The binder covers an exposed strand of a Rieske domain-containing protein from Adhaeribacter, along with the loop that follows it and parts of a neighbouring strand and nearby helices. This surface offers backbone hydrogen bonds, a tryptophan, a hydrophobic patch and scattered charges.

Target sequence: MPEPTSSTPHKLFDSFLEAEKALPLGKPQKLWVAGRADAICLVRNRAGIFAVSDVCPHLGESLSKGTTNYLNEVVCPWHSYRFSLENGQECNNRTNRLKTYKIEVQPDGVYLQL

Starting minibinder, 82 residues: QSKRRYVIATVLSVDKERDIYLARDENGKEYILKKDNDNSMYYDIETGKPYKHPSKGRRVHAKLEWDEEEKREVAWLTPPLQ

Predicted structure:
């Protein structure tokens, strides 16, 4: 049996190729995870695969309904608040930090750390 | 608060042209399955891996809600609670 190395890793895809098929470049996707009430926003871009809370810190809007830009940010659809996909920081420091989650790309798949 | 109801149902048919997904629960009751968003992914109960579109024969977890406009229950795809 494999030993646990982190608290709650989730295997999302069996390969990076599978992830590419599921995650269109630059288009946020919404992921519902077993046992969680709130969804995760997934983004694939030239910098990699990123996971953030789907709940915008401003007023709770769904970030997966928004867009992305060339600055590695997700853009909230209702008020255009911009959050770094790397660390969740809002571009003008006007909100609490958006929660980010670790994505690990390994030979046997792509994993989400919750 | 409304009592929340959840079911496991098997997809009976997929009409991709009309975006209609029909499913049947363990008691034989049929539902129209709905996604909360076109870009949503849900966990497959048996594999634990995400899927975007239910396919015929897939077992799915769904939350039941009454739709006042359609006068019927609607089954929203949702992750398992446990």
């Amino acid at each position: 049996m494999p030993e646990p190395t982190s608290s709650t890793p989730h295997k999302l895809f069996d390969s990076f190729l599978e992830a590419e098929k599921a995650l269109p470049l630059g288009k946020p996707q919404k992921l519902w995870v077993a046992g969680r009430a709130d969804a995760i926003c997934l983004v694939r871009n030239r910098a990699g695969i990123f996971a953030v809370s789907d709940v915008c810190p401003h007023l709770g809007e769904s970030l997966s309904k928004g867009t992305t830009n060339y600055l590695n940010e997700v853009v909230c659809p209702w008020h255009s608040y911009r959050f770094s996909l790397e660390n969740g920081q809002e571009c003008n420091n006007r909100t609490n930090r958006l929660k980010t989650y670790k994505i690990e790309v390994q030979p046997d798949g792509v994993y989400l750390q919750l | 608060q409304s009592k929340r109801r959840y079911v496991i149902a098997t997809v009976l048919s997929v009409d991709k042209e009309r975006d209609i997904y029909l499913a049947r629960d363990e008691n034989g009751k049929e539902y129209i399955l709905k996604k909360d968003n076109d870009n949503s992914m849900y966990y497959d109960i048996e594999t634990g891996k995400p899927y975007k579109h239910p396919s015929k024969g897939r077992r799915v977890h769904a939350k039941l809600e009454w739709d006042e406009e359609e006068k019927r229950e609607v089954a929203w795809l949702t992750p398992p609670l446990q």

Nothing here is measured: structures and effects on binding alike are computational predictions. Each step alters the working design, the best binder so far, and is compared with it.

## Step 1: Asn39→His/Tyr42→Phe

Binder Asn39, in a loop, hydrogen-bonds to the backbone of target Pro28, Lys30 and Ser64, while binder Tyr42 rests against target Trp32. Changing them to histidine and phenylalanine is expected to hurt greatly, and the pair is dropped. No reliable pose emerges, and neither change can be blamed alone.

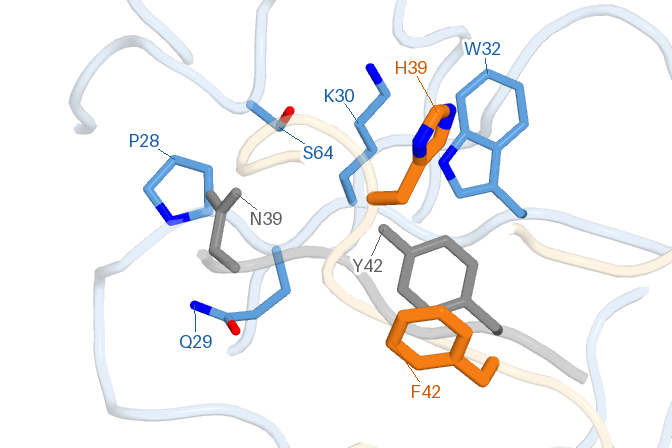
Asn39→His/Tyr42→Phe overlaid on the earlier pose near target Pro28, Trp32 and Ser64, with old side chains gray, new ones orange and target residues blue. Here and below, any dashes link polar atoms that lie close in one sampled model; the text counts only contacts that most of the models share.

## Step 2: Pro79→Ser

Binder Pro79 lies in a loop against target Trp32 and Val33. Serine here is expected to help and joins the working design. The pose shifts, and Ser79 hydrogen-bonds to the backbone of target Trp32 and Ala34. Unlike proline, serine has a backbone NH and a hydroxyl, which probably suit this exposed backbone.

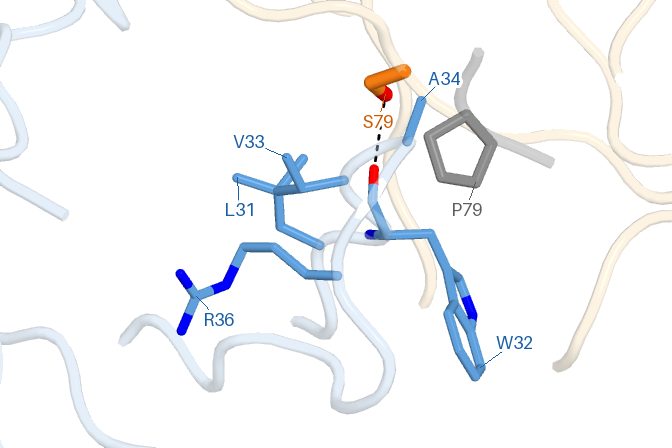
Pro79→Ser beside target Trp32, Val33 and Ala34.

## Step 3: Lys3→Arg

Binder Lys3, in a loop, makes no lasting contact with the target. Arginine is expected to make little difference, so lysine stays. The new side chain keeps the charge and likewise finds no partner.

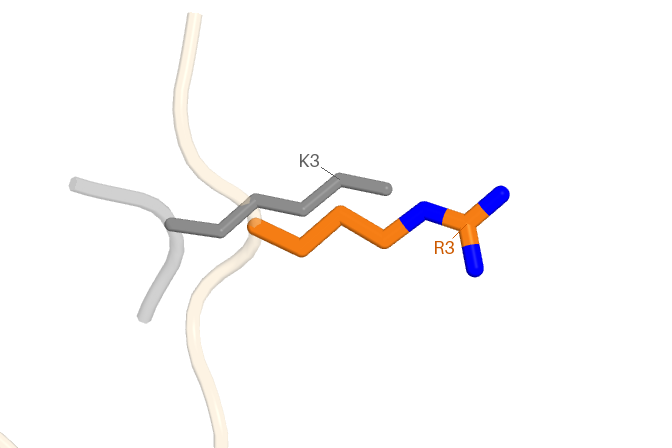
Lys3→Arg, with no target residue close enough to draw.

## Step 4: Tyr42→Arg/Gln82→Arg

Binder Tyr42, on the fourth strand, leans on target Trp32, and the binder's terminal Gln82 grazes target His10. Arginine at both is expected to hurt badly and is discarded. The complex cannot be modelled with confidence. Losing aromatic packing is a plausible cause, though the two changes are not separated.

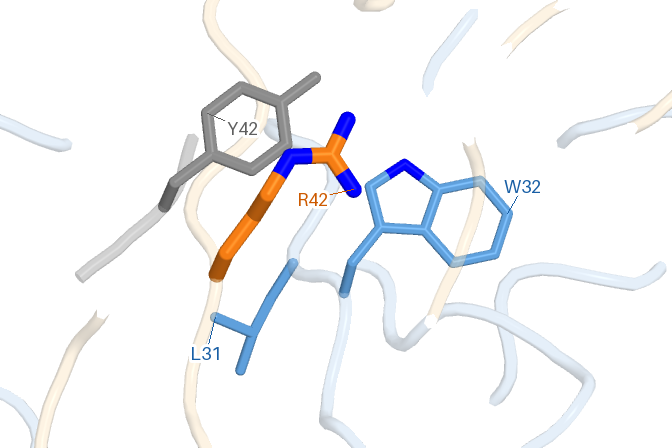
Tyr42→Arg near target Leu31 and Trp32.

## Step 5: Glu17→Lys

Binder Glu17 occupies a loop with no stable target contact. Reversing its charge is expected to be about neutral, and glutamate remains. Lysine also stays out of the interface, which probably explains the indifference.

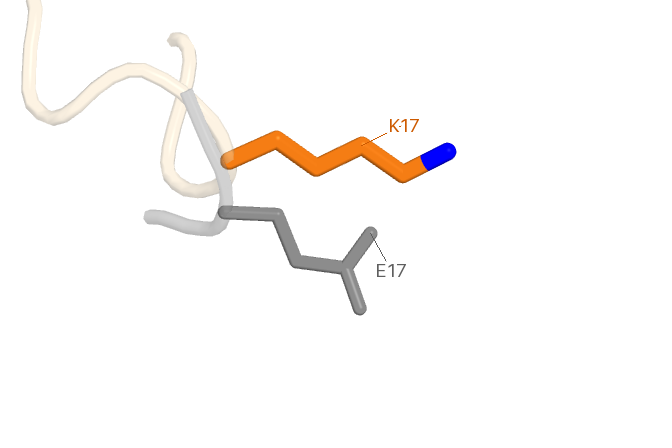
Glu17→Lys, with no target residue in range.

## Step 6: Ser79→Tyr

Binder Ser79 bonds to the backbone of target Trp32 and Ala34. Tyrosine is expected to hurt severely, so serine is retained. There is no dependable pose to inspect, but a bulky ring may prevent the close approach those bonds need.

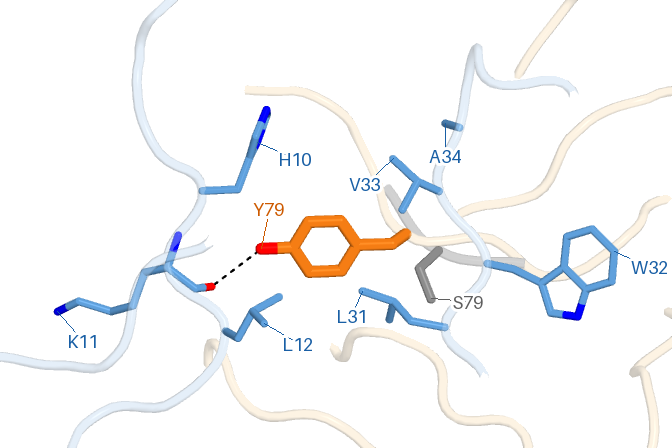
Ser79→Tyr near target Leu12, Trp32, Val33 and Ala34.

## Step 7: Ser13→Arg/Tyr43→Met

Binder Ser13, on the first strand, has no lasting target contact. Binder Tyr43, on the fourth, touches target Leu12 and Leu31 and bonds to the Leu12 backbone. Together the changes are expected to help greatly, and both are carried forward.

In a shifted pose, Met43 nestles among target His10, Leu31, Val33 and Ala34. Binder Met41 regains a backbone bond to target Trp32 lost in step 2, and binder Pro50 settles against target Leu12 and Leu31. Flexible methionine may fit this patch in a way that lets the strands pair more fully. Arg13 finds no target partner, although its contribution is not isolated.

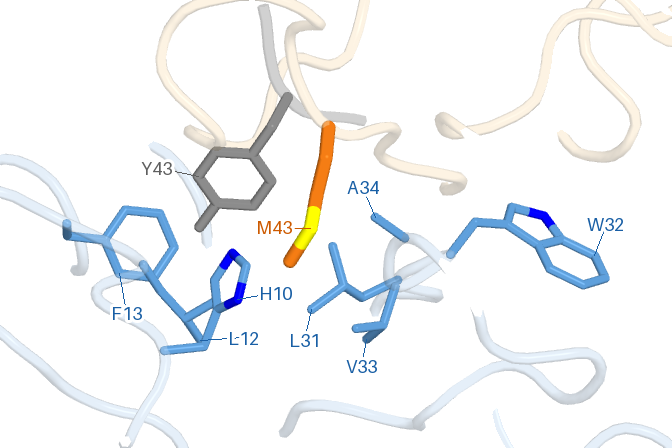
Tyr43→Met among target His10, Leu31, Val33 and Ala34.

## Step 8: Met43→Thr/Leu81→His

Binder Met43 fills that patch, and binder Leu81, in a loop, shares a backbone bond with target Gly35. This pair is expected to hurt and is set aside. Thr43 bonds to the backbone of target Trp32 and Ala34 but packs only against Ala34, while His81 just brushes target Gly35. The new bonds may not repay the lost hydrophobic contact, though either change could be responsible.

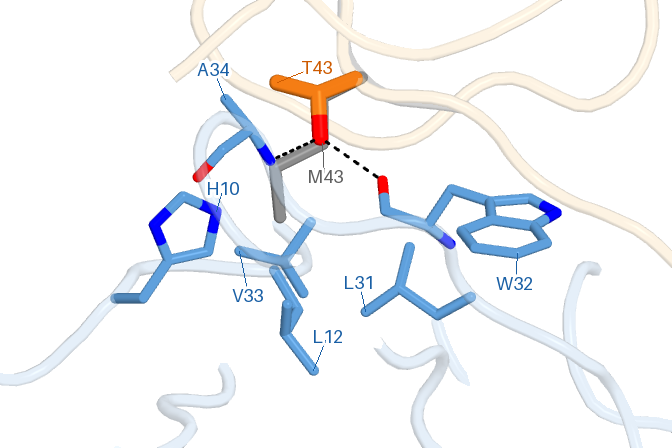
Met43→Thr near target Leu31, Trp32 and Ala34.

## Step 9: Asn39→Asp

Binder Asn39 reaches the backbone of target Pro28 and Ser64 and lies against target Gln29. Aspartate is expected to hurt a great deal and is rejected. The pose moves and the bonds to Pro28 and Ser64 vanish, while Asp39 gains a salt bridge to target Lys27 and a bond to Gln29. Asparagine's amide can donate hydrogen bonds to backbone carbonyls and aspartate's carboxylate cannot, so a precisely placed donor seems to matter more than a charge pair.

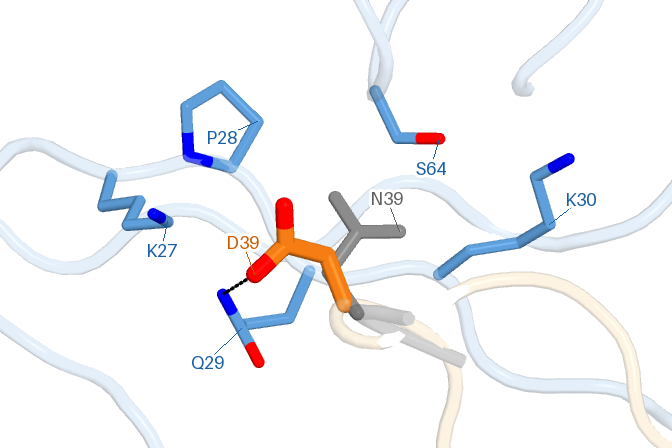
Asn39→Asp among target Lys27, Pro28, Gln29 and Ser64.

## Step 10: Met41→His/Ser79→Met

Binder Met41 pairs its backbone with target Lys30 and Trp32 and covers target Leu31, while binder Ser79 bonds to the Trp32 backbone. The combination is expected to hurt greatly and is not kept. His41 preserves the pairing and reaches target Ala22 and Gln29, but Met79 trades its hydrogen bond for packing, and binder Asn39 loses target Ser64. Either a polar ring at 41 or extra bulk at 79 could disturb the fit.

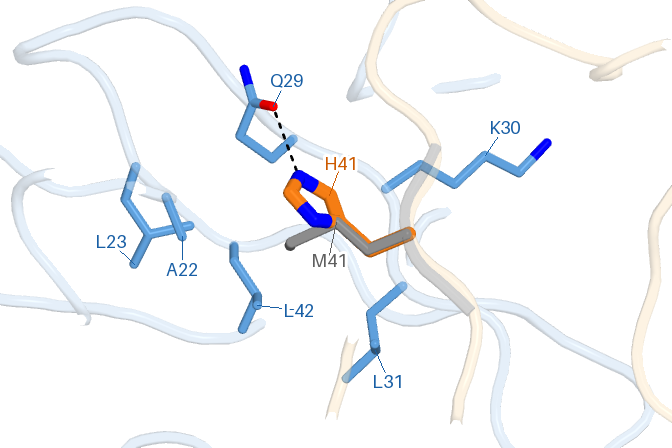
Met41→His near target Ala22, Gln29 and Leu31.

## Step 11: Asn37→Asp/Ser79→Trp

Binder Asn37, in a loop, skims target Lys30, Ser64 and Lys65, and binder Ser79 holds the backbone of target Trp32. Changing both is expected to hurt, leaving the working design as it is. Asp37 forms salt bridges with both lysines, while Trp79 lies on target Val33 and Ala34 without serine's bond. That loss may outweigh the added attraction, in line with step 6.

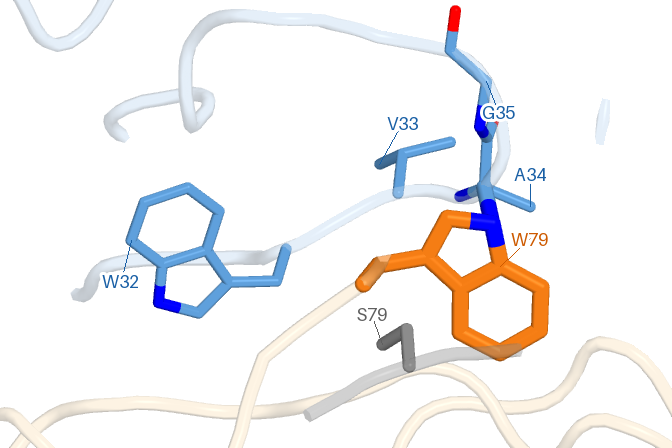
Ser79→Trp beside target Trp32, Val33 and Ala34.

## Step 12: Asp36→Asn

Binder Asp36, in a loop, forms a salt bridge with target Lys30 and a hydrogen bond with target Trp32. Asparagine is expected to hurt sharply, so aspartate stays. Asn36 still touches Trp32, but both polar interactions disappear and the pose shifts. Since the two side chains are nearly the same shape, the charged carboxylate is probably what counts.

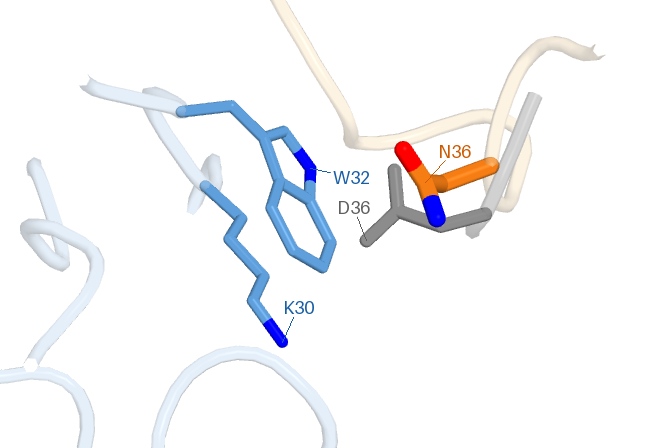
Asp36→Asn beside target Lys30 and Trp32.

## Step 13: Gly48→Pro/Lys49→Glu

On the binder's fifth strand, the Gly48 backbone bonds to target His10, and Lys49 forms salt bridges with target Asp14 and Glu18. These changes are expected to hurt badly and are dropped. Pro48 loses the His10 bond, and Glu49, though bonded to the Asp14 backbone, brings like charges together. Repulsion and proline's rigid backbone may both contribute.

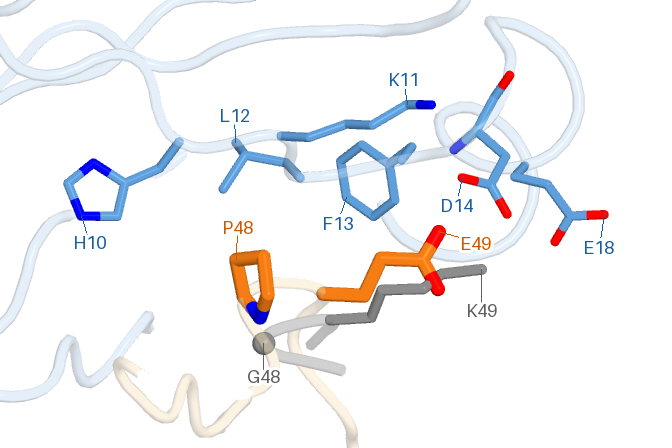
Gly48→Pro/Lys49→Glu near target His10, Asp14 and Glu18.

## Step 14: Leu81→Pro

Binder Leu81 makes a backbone bond with target Gly35. Proline is expected to help and enters the working design. Pro81 only grazes Gly35, so the contacts do not explain the gain. Stiffening of the binder's tail is one possibility.

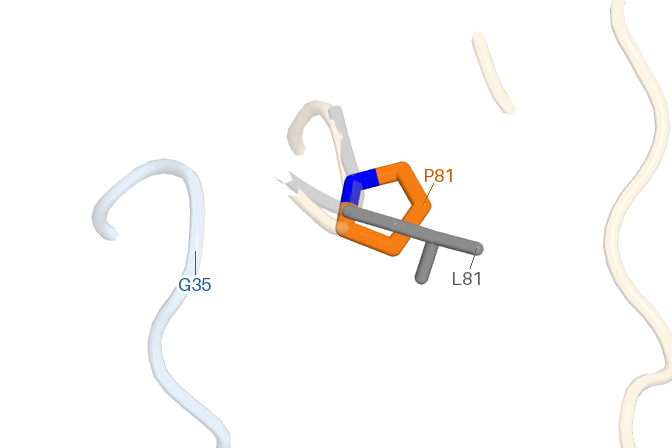
Leu81→Pro beside target Gly35.

## Step 15: Ser40→Ala

Binder Ser40, on the fourth strand, lightly touches target Lys30 and Trp32. Alanine is expected to hurt, and serine is kept. Ala40 makes the same faint contacts, and binder Asn37 even gains a bond to target Ser64, leaving the result unexplained.

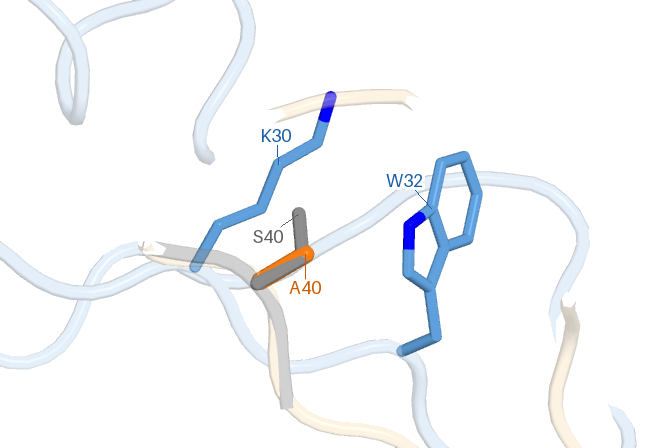
Ser40→Ala near target Lys30 and Trp32.

## Step 16: Asn37→Trp/Met41→Ile

Binder Asn37 now rests on target Lys65, and binder Met41 covers target Leu31 from the paired strand. The two changes are expected to hurt greatly and are discarded. Trp37 finds no lasting contact, while Ile41 keeps the pairing and touches target Gln29 and Leu31. Binder Asp36 and Asn39 lose their bonds to target Trp32 and Ser64, respectively, suggesting that one or both changes unsettle their loop.

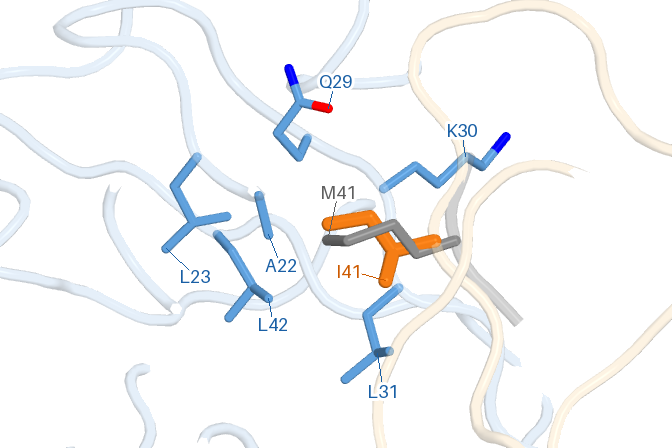
Met41→Ile near target Gln29, Lys30 and Leu31.

## What the target wants

The best design carries Ser13→Arg/Tyr43→Met/Pro79→Ser/Leu81→Pro and is predicted to bind far better than the start.

Final sequence: QSKRRYVIATVLRVDKERDIYLARDENGKEYILKKDNDNSMYMDIETGKPYKHPSKGRRVHAKLEWDEEEKREVAWLTSPPQ

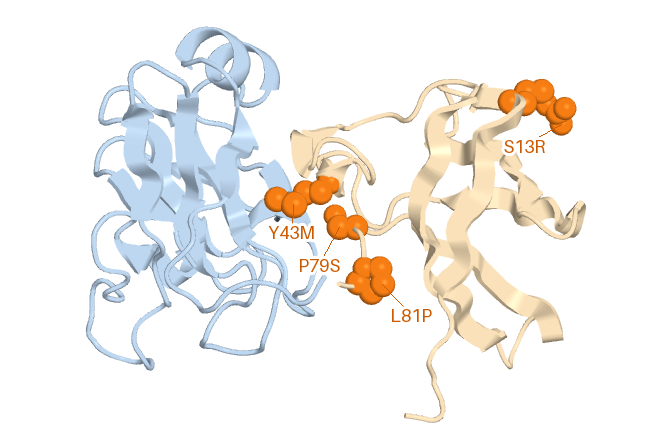
The final complex, with the target pale blue, the binder pale orange and side chains that differ from the start as orange spheres.

The predictions favor a binder strand paired through position 41 with the backbone of target Lys30 and Trp32. Single changes support a carboxylate at binder 36 for those same residues, a neutral amide at 39 for the backbone of target Pro28 and Ser64, and a small hydrogen-bonding serine at 79. Serine at 40 and proline at 81 are also favored, for less clear reasons.

Paired changes suggest, less firmly, flexible hydrophobic methionines at binder 41 and 43 around target Leu31, tyrosine at 42 against target Trp32, glycine at 48, and a positive charge at 49 facing target Asp14.

The predictions disfavor bulk at binder 79, neutralizing 36, making 39 acidic and probably an acid at 49. New salt bridges do not appear to repay lost hydrogen bonds to the target's backbone, and the changes at binder 3 and 17, outside the interface, offer no expected gain.